Client: The target is a helix-turn-helix transcriptional regulator from Eisenbergiella.

Target sequence: MNKYHLCHTFKEITGATMLEYLNNVRLSKAHSLLMDTGYSMEEIARETGFSSSLNLSRVFKKAYGMAPTQFRKRKESMR

Starting antibody Fv, numbered sequentially along each chain: VH: QVQLQQSGAELMKPGASVKISCKATGYTFTKYDIAWVKQRPGHGLEWIGEIDPADGDTNYNEKFKGKATFTADTSSNTAYMQLSSLTSEDSAVYYCARDNIMRLAFDYWGQGTTLTVSS VL: DIQMTQTTSSLSASLGDRVTISCRASQDVRNDLNWYQQKPDGTVKLLIYYANLLHSGVPSRFSGSGSGTDYSLTISNLEQEDIATYFCQQVFDLPFTFGGGTKLEIK

Predicted complex (target, then binder):
Amino acid sequence: MNKYHLCHTFKEITGATMLEYLNNVRLSKAHSLLMDTGYSMEEIARETGFSSSLNLSRVFKKAYGMAPTQFRKRKESMR
Amino acid sequence: QVQLQQSGAELMKPGASVKISCKATGYTFTKYDIAWVKQRPGHGLEWIGEIDPADGDTNYNEKFKGKATFTADTSSNTAYMQLSSLTSEDSAVYYCARDNIMRLAFDYWGQGTTLTVSS
Amino acid sequence: DIQMTQTTSSLSASLGDRVTISCRASQDVRNDLNWYQQKPDGTVKLLIYYANLLHSGVPSRFSGSGSGTDYSLTISNLEQEDIATYFCQQVFDLPFTFGGGTKLEIK
């Protein structure tokens, strides 16, 4: 099965491209690392495959409604 | 269908201020940033900065701090850029663009607004 | 600031040709690289994002390639409507910056 067929079928089923799905997986991993570790934003970007901490932060804010550093502060009260 | 409609051409005198509008239709306005881009004749494109309409958060290119001010009105789905203390160097075409953060690209652009500042 | 360089400012080609437009970044931008088309009337459209991904509605004769500091836009089977200026843009770090543009003309 070639890449074109996989990409087309994935979009038909999910309503998203394979790239969009990959980026959401990266965000989910970043969310877990923010909750479970003290890693810096640069370390989380490397571990999750974001190109930079800037782009991790921008994508995260759009998905979760707040910056990663702000998100981590709010989680302090839940530990 | 996504559309960004900008306000019309402006002819201004040095020292004045101008406000350019960018009305968004065809998508949820607060889900995407609005970027502003300057193009002078014979010069390329310059990113001025952008605004997140959801909370008003801004990022300015340092070159344009003090020159450009962004606002967004979610009740009218309209972003604004104000340019202050106009000089001839501000004569340019100004674009607004939708910044699709999930794709890291400006995926739809307004038609451009021509500003002429004549002494 | 990351400087984006398109050394070819204008390019002339024939209908049906394959053309390649180059873009070089002053540092690794890790595929955070976009290509835009500006028509003579000023209309700007996204063509390629993330170095090689085709934006919705863009003809498949457009493709992007490259990595690190060196990127290219290729237009195959050149058509009259491809008369435009092409800009690369990095979105790796602030401020976001554009190349100087490559104007494409048809002989």

Consultant: All structures and outcomes here come from a prediction model, so real binding may differ.

Client: What does heavy-chain Asp55Tyr/Leu104Asp do?

Consultant: It gives a poorer predicted binder than the starting design. Position 55, in CDR-H2, trades a salt bridge with target Lys61 for contact with Gly65. In CDR-H3, Leu104 rested against target Asn55; the aspartate hydrogen-bonds to it and pairs with Arg58. However, the light chain loses its hydrogen bonds to Asn55 and a contact with Ser51, so the new bonds may come at the expense of existing ones.

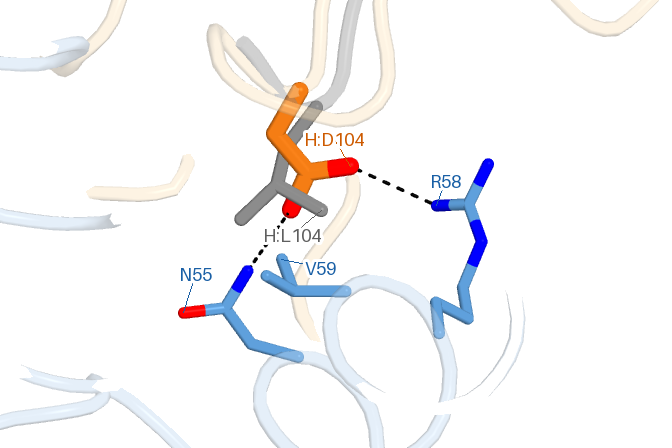
Heavy-chain Leu104Asp near target Asn55, Arg58 and Val59, with the old side chain gray, the new one orange and target residues blue. Only one of the repeated predictions is pictured each time, with dashes for its possible hydrogen bonds; a bond that most other predictions lack is treated as absent in the text.

Client: How about heavy-chain Glu50Trp/Asp99Asn?

Consultant: That scores below the starting design. Both acids formed salt bridges with target Arg58, whereas tryptophan only lies against it and asparagine hardly reaches it. Heavy-chain Asp33 picks up a bridge to Arg58, apparently too little compensation, and light-chain Phe96 loses touch with that arginine.

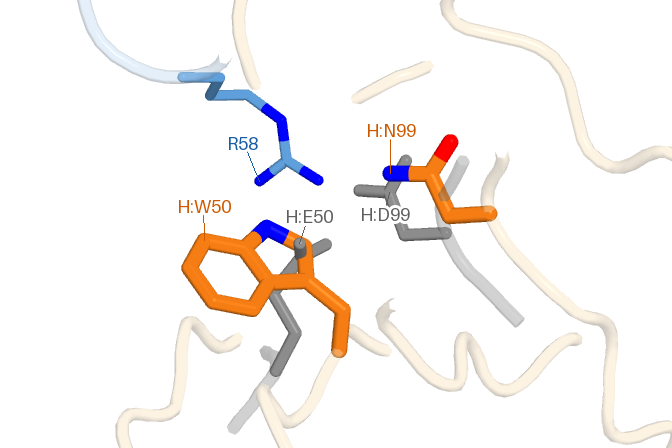
Heavy-chain Glu50Trp/Asp99Asn beside target Arg58.

Client: And heavy-chain Glu50Tyr/Asp55Tyr with light-chain Asp32Arg?

Consultant: Predicted affinity falls sharply, and the model finds no reliable binding arrangement. The heavy-chain edits remove acids that paired with target Arg58 and Lys61. Light-chain Asp32, in CDR-L1, hydrogen-bonded to target Ser51 and Asn55. Losing three acids and adding a positive charge plausibly suits this basic surface badly, though the edits cannot be separated.

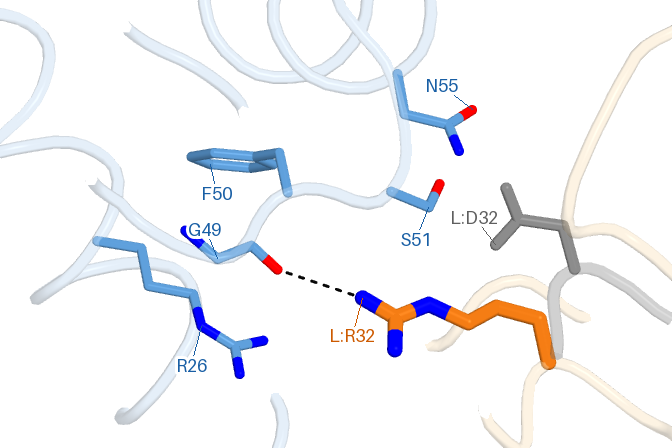
Light-chain Asp32Arg with target Arg26, Gly49, Phe50, Ser51 and Asn55.

Client: What happens with light-chain Leu53Val/Phe96Val?

Consultant: The variant is far inferior to the starting design by the score. Leu53 in CDR-L2 leaned on target Leu19, and Phe96 in CDR-L3 on Arg58. Neither valine keeps a consistent contact, probably because it is too short to bridge the gap.

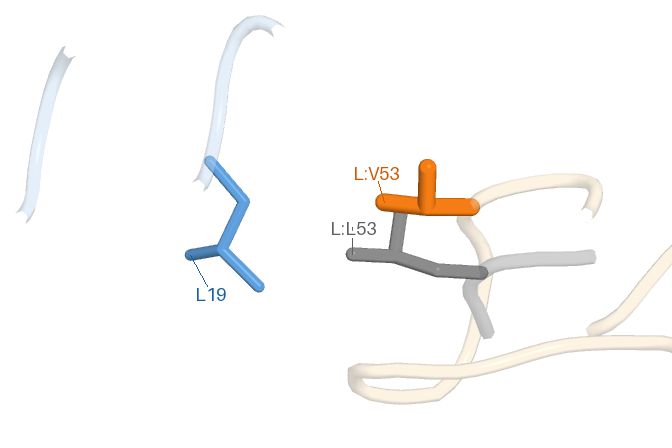
Light-chain Leu53Val beside target Leu19.

Client: What about heavy-chain Ile101Val alone?

Consultant: It is a better predicted binder and becomes the best design so far. This CDR-H3 residue nestles against target Arg58, Val59 and Lys62 both before and after. Dropping one carbon may ease a tight fit, but the contacts themselves do not explain the gain.

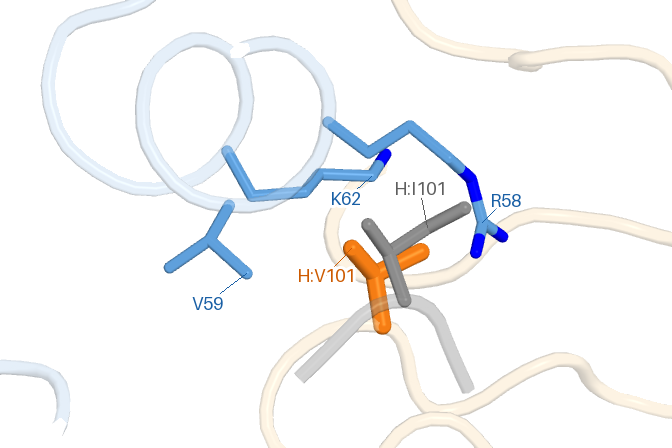
Heavy-chain Ile101Val among target Arg58, Val59 and Lys62.

Client: What if light-chain Asp32Pro/Phe92Leu is added to that?

Consultant: Predicted affinity rises, and both edits carry forward. Proline gives up the aspartate's hydrogen bonds to target Ser51 and Asn55 and sits against Ser51 instead. Leu92 keeps the phenylalanine's contacts with Ser51 and Ser52, including the backbone hydrogen bond to Ser52, while light-chain Phe96 now reaches target Leu54. A stiffer loop or a closer fit could be responsible.

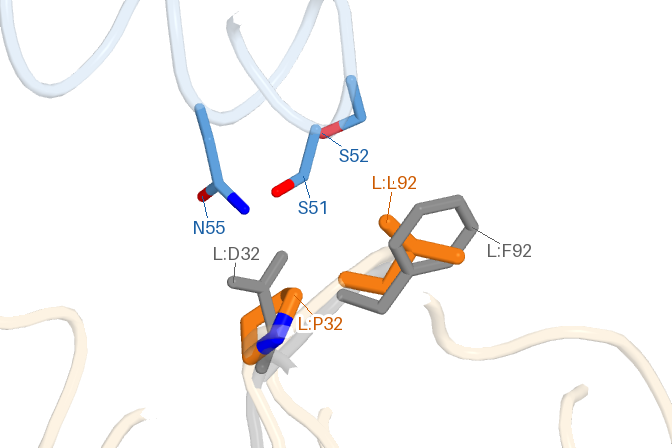
Light-chain Asp32Pro/Phe92Leu near target Ser51, Ser52 and Asn55.

Client: How does heavy-chain Asp57Glu/Leu104Met fare?

Consultant: It scores level with the best design so far and is not kept. Glutamate preserves the salt bridge to target Lys61, and methionine covers Asn55 as leucine did. Heavy-chain Asp33 gains a bridge to Arg58 without any evident benefit.

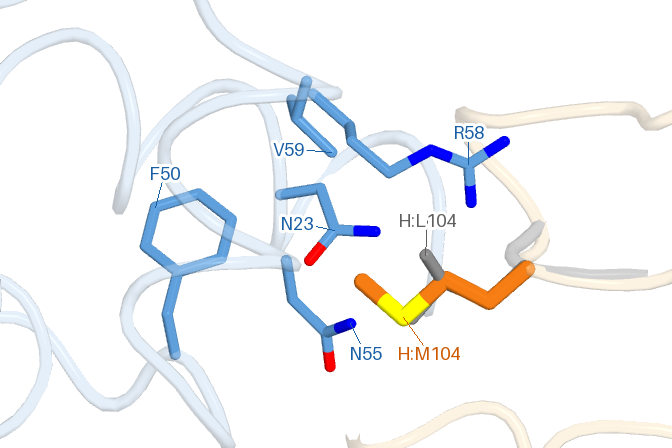
Heavy-chain Leu104Met with target Asn23, Phe50, Asn55, Arg58 and Val59.

Client: And heavy-chain Arg103Gly/Leu104Met with light-chain Leu94Tyr?

Consultant: This variant is superior by the score, so all three edits join the best design so far. Glycine surrenders the arginine's salt bridge with target Glu20, but heavy-chain Asn100 now hydrogen-bonds there. Met104 touches target Leu19 as well as Asn55, while light-chain Leu53 loses Leu19. Tyr94 retains the contact with target Leu54 and adds packing and a hydrogen bond to Arg58. An aromatic ring with a hydroxyl suits arginine well, although the credit cannot be assigned to one edit.

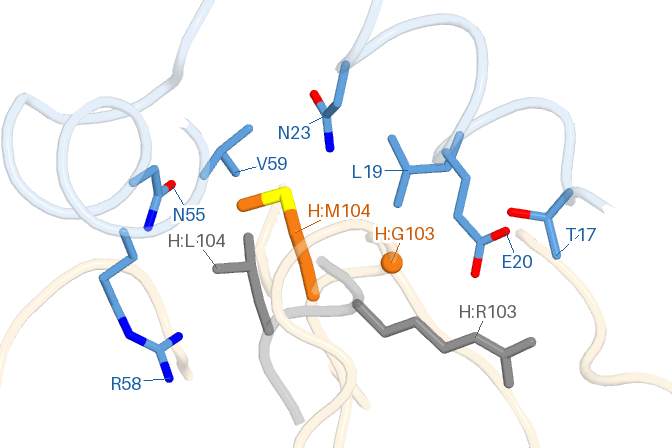
Heavy-chain Arg103Gly/Leu104Met with target Thr17, Leu19, Glu20, Asn23, Asn55, Arg58 and Val59.

Client: Does light-chain Tyr49Ile matter?

Consultant: Predicted affinity holds about steady, and the tyrosine stays. This framework residue lay against target Leu19, which isoleucine only grazes. Light-chain Tyr50 gains a hydrogen bond to target Ser51 amid other small shifts, so the ring at 49 seems dispensable.

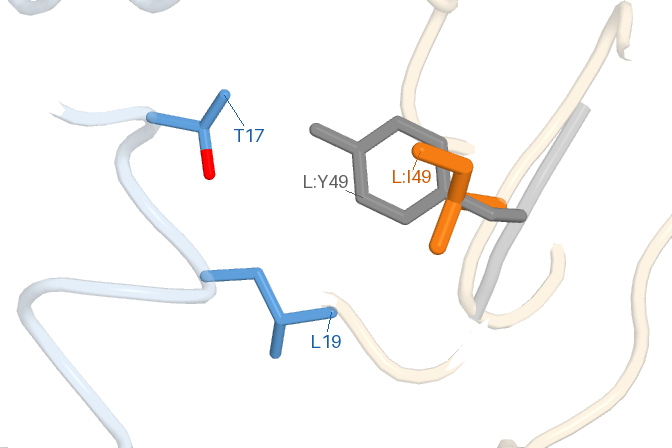
Light-chain Tyr49Ile near target Thr17 and Leu19.

Client: What about reverting with heavy-chain Met104Leu?

Consultant: It scores about the same, so methionine remains. Either side chain contacts target Leu19 and Asn55. That suggests the earlier gain came from heavy-chain Gly103, light-chain Tyr94 or both.

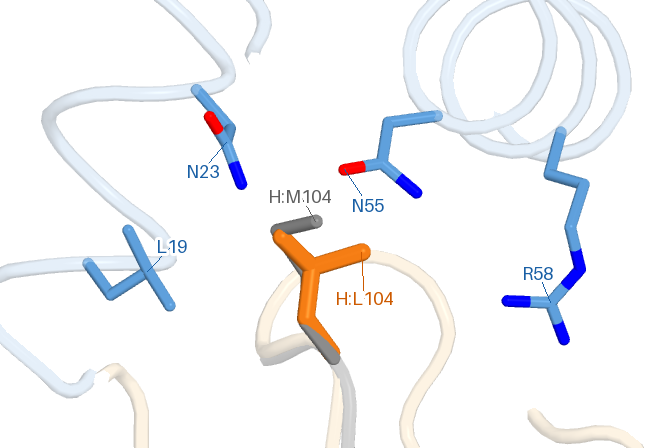
Heavy-chain Met104Leu with target Leu19, Asn23, Asn55 and Arg58.

Client: What comes of heavy-chain Asn100Asp with light-chain Leu92Thr/Phe96His?

Consultant: A much poorer predicted binder. Asn100 hydrogen-bonded to target Glu20, whereas aspartate puts one negative charge beside another. Thr92 keeps the backbone bond to target Ser52 but loses the one to Asn55, along with the packing against both serines. His96 scarcely meets target Leu54 and Arg58, which phenylalanine covered. Repulsion and lost packing probably add up.

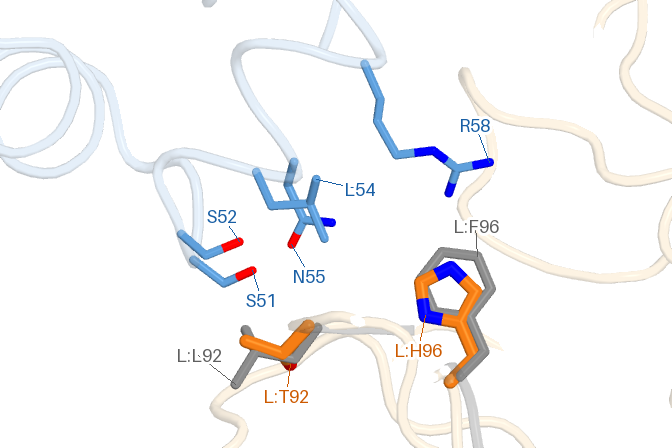
Light-chain Leu92Thr/Phe96His with target Ser51, Ser52, Leu54, Asn55 and Arg58.

Client: How about heavy-chain Thr30Tyr/Tyr32Asp/Asp55Gln?

Consultant: It is comparable by the score and is not adopted. In CDR-H1, position 30 loses its backbone hydrogen bond to target Lys62, and position 32 is marginal either way. Gln55 exchanges the Lys61 salt bridge for a hydrogen bond to the backbone of target Gly65. That bridge therefore looks replaceable, and its loss alone may not explain the variants carrying Asp55Tyr.

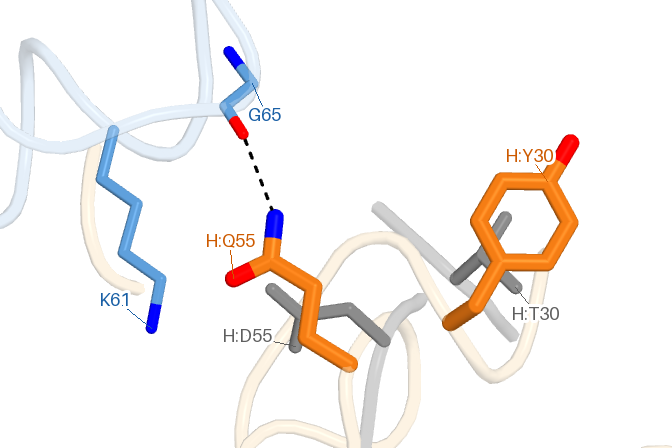
Heavy-chain Thr30Tyr/Asp55Gln near target Lys61 and Gly65.

Client: And heavy-chain Tyr32Phe with light-chain Tyr50Leu?

Consultant: Predicted affinity falls. Heavy-chain position 32 only brushes target Lys62 with either ring. Light-chain Leu50, in CDR-L2, still touches target Leu19 but has no hydroxyl to keep the tyrosine's hydrogen bond with Arg26. That missing bond is the likelier cause.

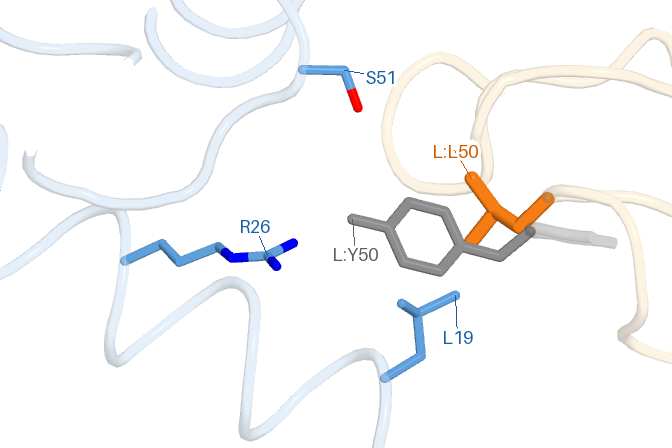
Light-chain Tyr50Leu with target Leu19, Arg26 and Ser51.

Client: What does heavy-chain Asp57Thr do?

Consultant: Predicted affinity is essentially unchanged, and the aspartate is retained. Threonine loses both the salt bridge and the packing with target Lys61. Heavy-chain Asp52 and Asp55 also pair with that lysine in the best design so far, which may make a third acid redundant.

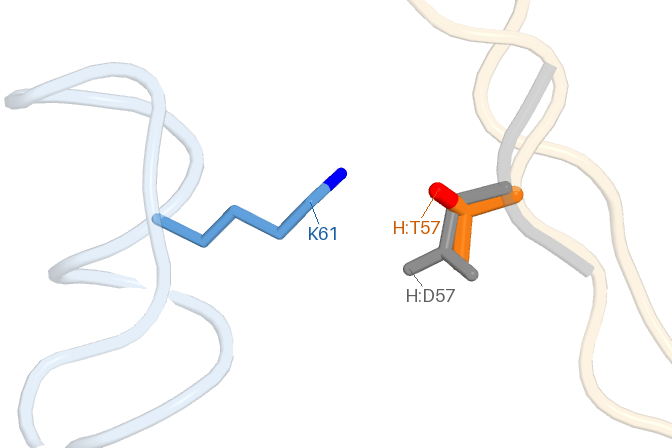
Heavy-chain Asp57Thr beside target Lys61.

Client: What about heavy-chain Asp99Asn with light-chain Asp93Thr?

Consultant: That scores below the best design so far. Light-chain position 93 has only glancing contact with the target before and after. Asn99, similar in shape to aspartate but uncharged, loses the salt bridge to target Arg58. Both variants containing this edit do worse, which points to the charge mattering, though neither isolates it.

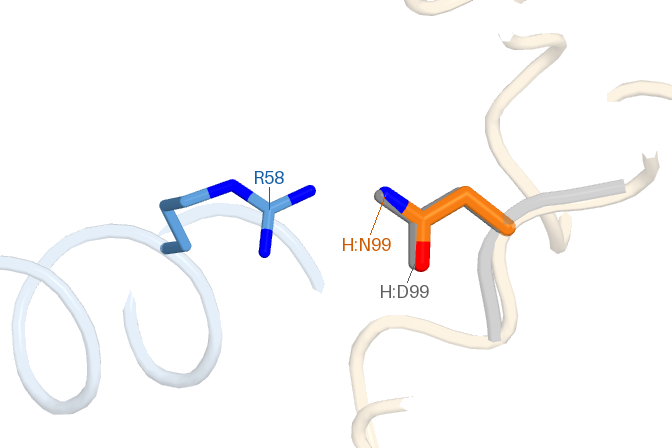
Heavy-chain Asp99Asn beside target Arg58.

Client: And heavy-chain Tyr32Glu/Asp33Lys?

Consultant: It is a far poorer predicted binder, with no dependable placement on the target. Tyr32 was peripheral, but Asp33 bridged target Arg58 and Lys62. A lysine between those positive groups would be expected to repel both, and an acid next door apparently cannot make up for it.

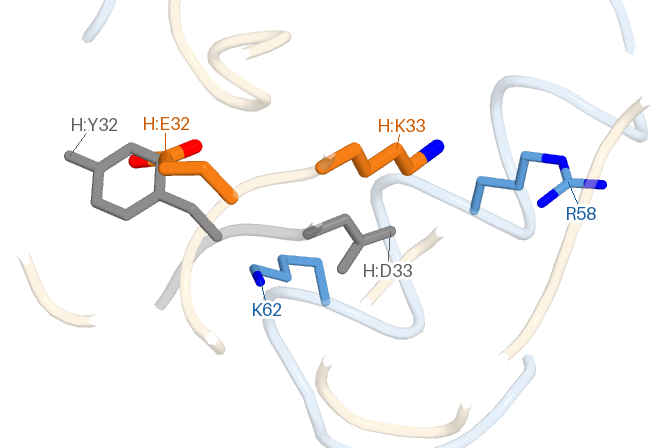
Heavy-chain Tyr32Glu/Asp33Lys with target Arg58 and Lys62.

Client: How does heavy-chain Asp57Asn/Gly103Asp compare?

Consultant: It scores on a par with the best design so far, which stands. Asn57 gives up the Lys61 salt bridge, as threonine did. Where glycine hardly met the target, Asp103 hydrogen-bonds to Thr17 and presses against Thr17 and Glu20. It also brings like charges together, and heavy-chain Asn100 loses its bond to Glu20, so gains and losses may cancel.

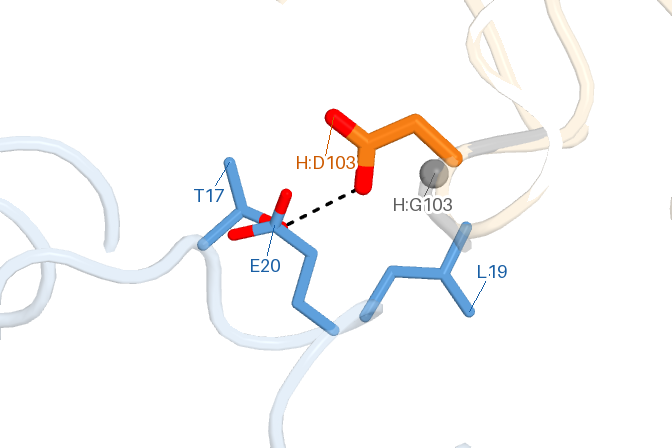
Heavy-chain Gly103Asp near target Thr17, Leu19 and Glu20.

Client: What about light-chain Arg30Thr?

Consultant: Predicted affinity stays much the same, and the edit is not kept. Arg30, in CDR-L1, lay against target Ser51 and hydrogen-bonded to its backbone. Threonine barely reaches it, suggesting those contacts contribute little.

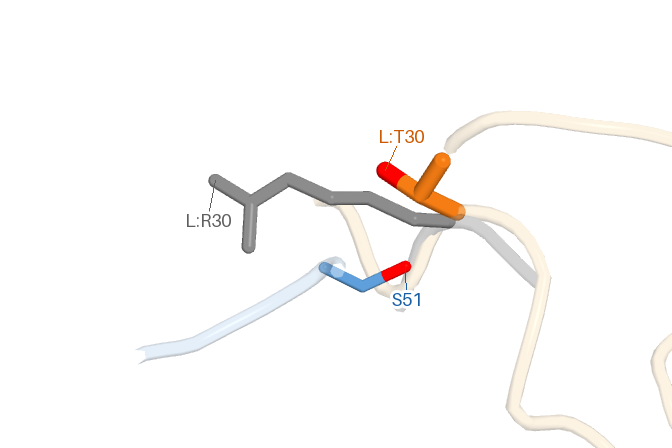
Light-chain Arg30Thr beside target Ser51.

Client: Which design comes out best overall?

Consultant: The one with heavy-chain Ile101Val/Arg103Gly/Leu104Met and light-chain Asp32Pro/Phe92Leu/Leu94Tyr. It scores far above the starting design, and its interface is modelled with confidence.

Its sequence is: VH: QVQLQQSGAELMKPGASVKISCKATGYTFTKYDIAWVKQRPGHGLEWIGEIDPADGDTNYNEKFKGKATFTADTSSNTAYMQLSSLTSEDSAVYYCARDNVMGMAFDYWGQGTTLTVSS VL: DIQMTQTTSSLSASLGDRVTISCRASQDVRNPLNWYQQKPDGTVKLLIYYANLLHSGVPSRFSGSGSGTDYSLTISNLEQEDIATYFCQQVLDYPFTFGGGTKLEIK

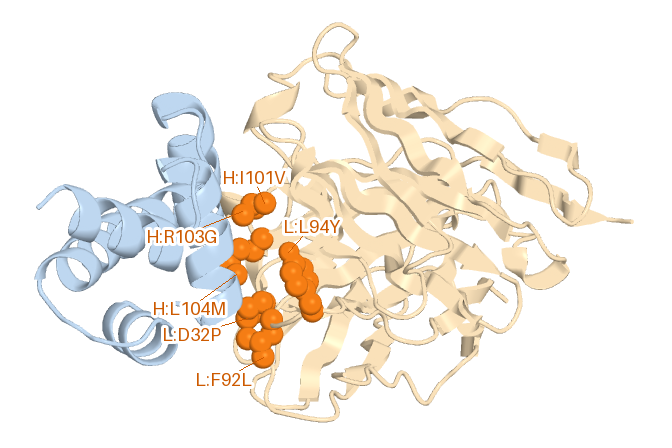
The whole final complex, with the target pale blue, the binder pale orange and side chains that differ from the start as orange spheres.

Client: So what does this target want from a binder?

Consultant: The predictions favor acids around the target's basic helix. Heavy-chain Asp33, Glu50 and Asp99 pair with Arg58, and Asp33 and Asp52 with Lys62. Lys61 seems less demanding, since the acid at heavy-chain 55 or 57 can go with little predicted cost.

They also favor close packing alongside those charges: a compact valine at heavy-chain 101, methionine or leucine at 104, and aromatic light-chain Tyr94 and Phe96 against target Leu54 and Arg58. Light-chain Pro32 and Leu92 together suit target Ser51 and the adjoining surface. Neutral hydrogen-bonding side chains appear useful at heavy-chain Asn100, facing target Glu20, and light-chain Tyr50, facing Arg26.

Judging mostly from combined edits, the predictions argue against positive charge at heavy-chain 33 or light-chain 32, an acid at heavy-chain 100 or 104, removing the acids around Arg58, and shrinking light-chain Phe96.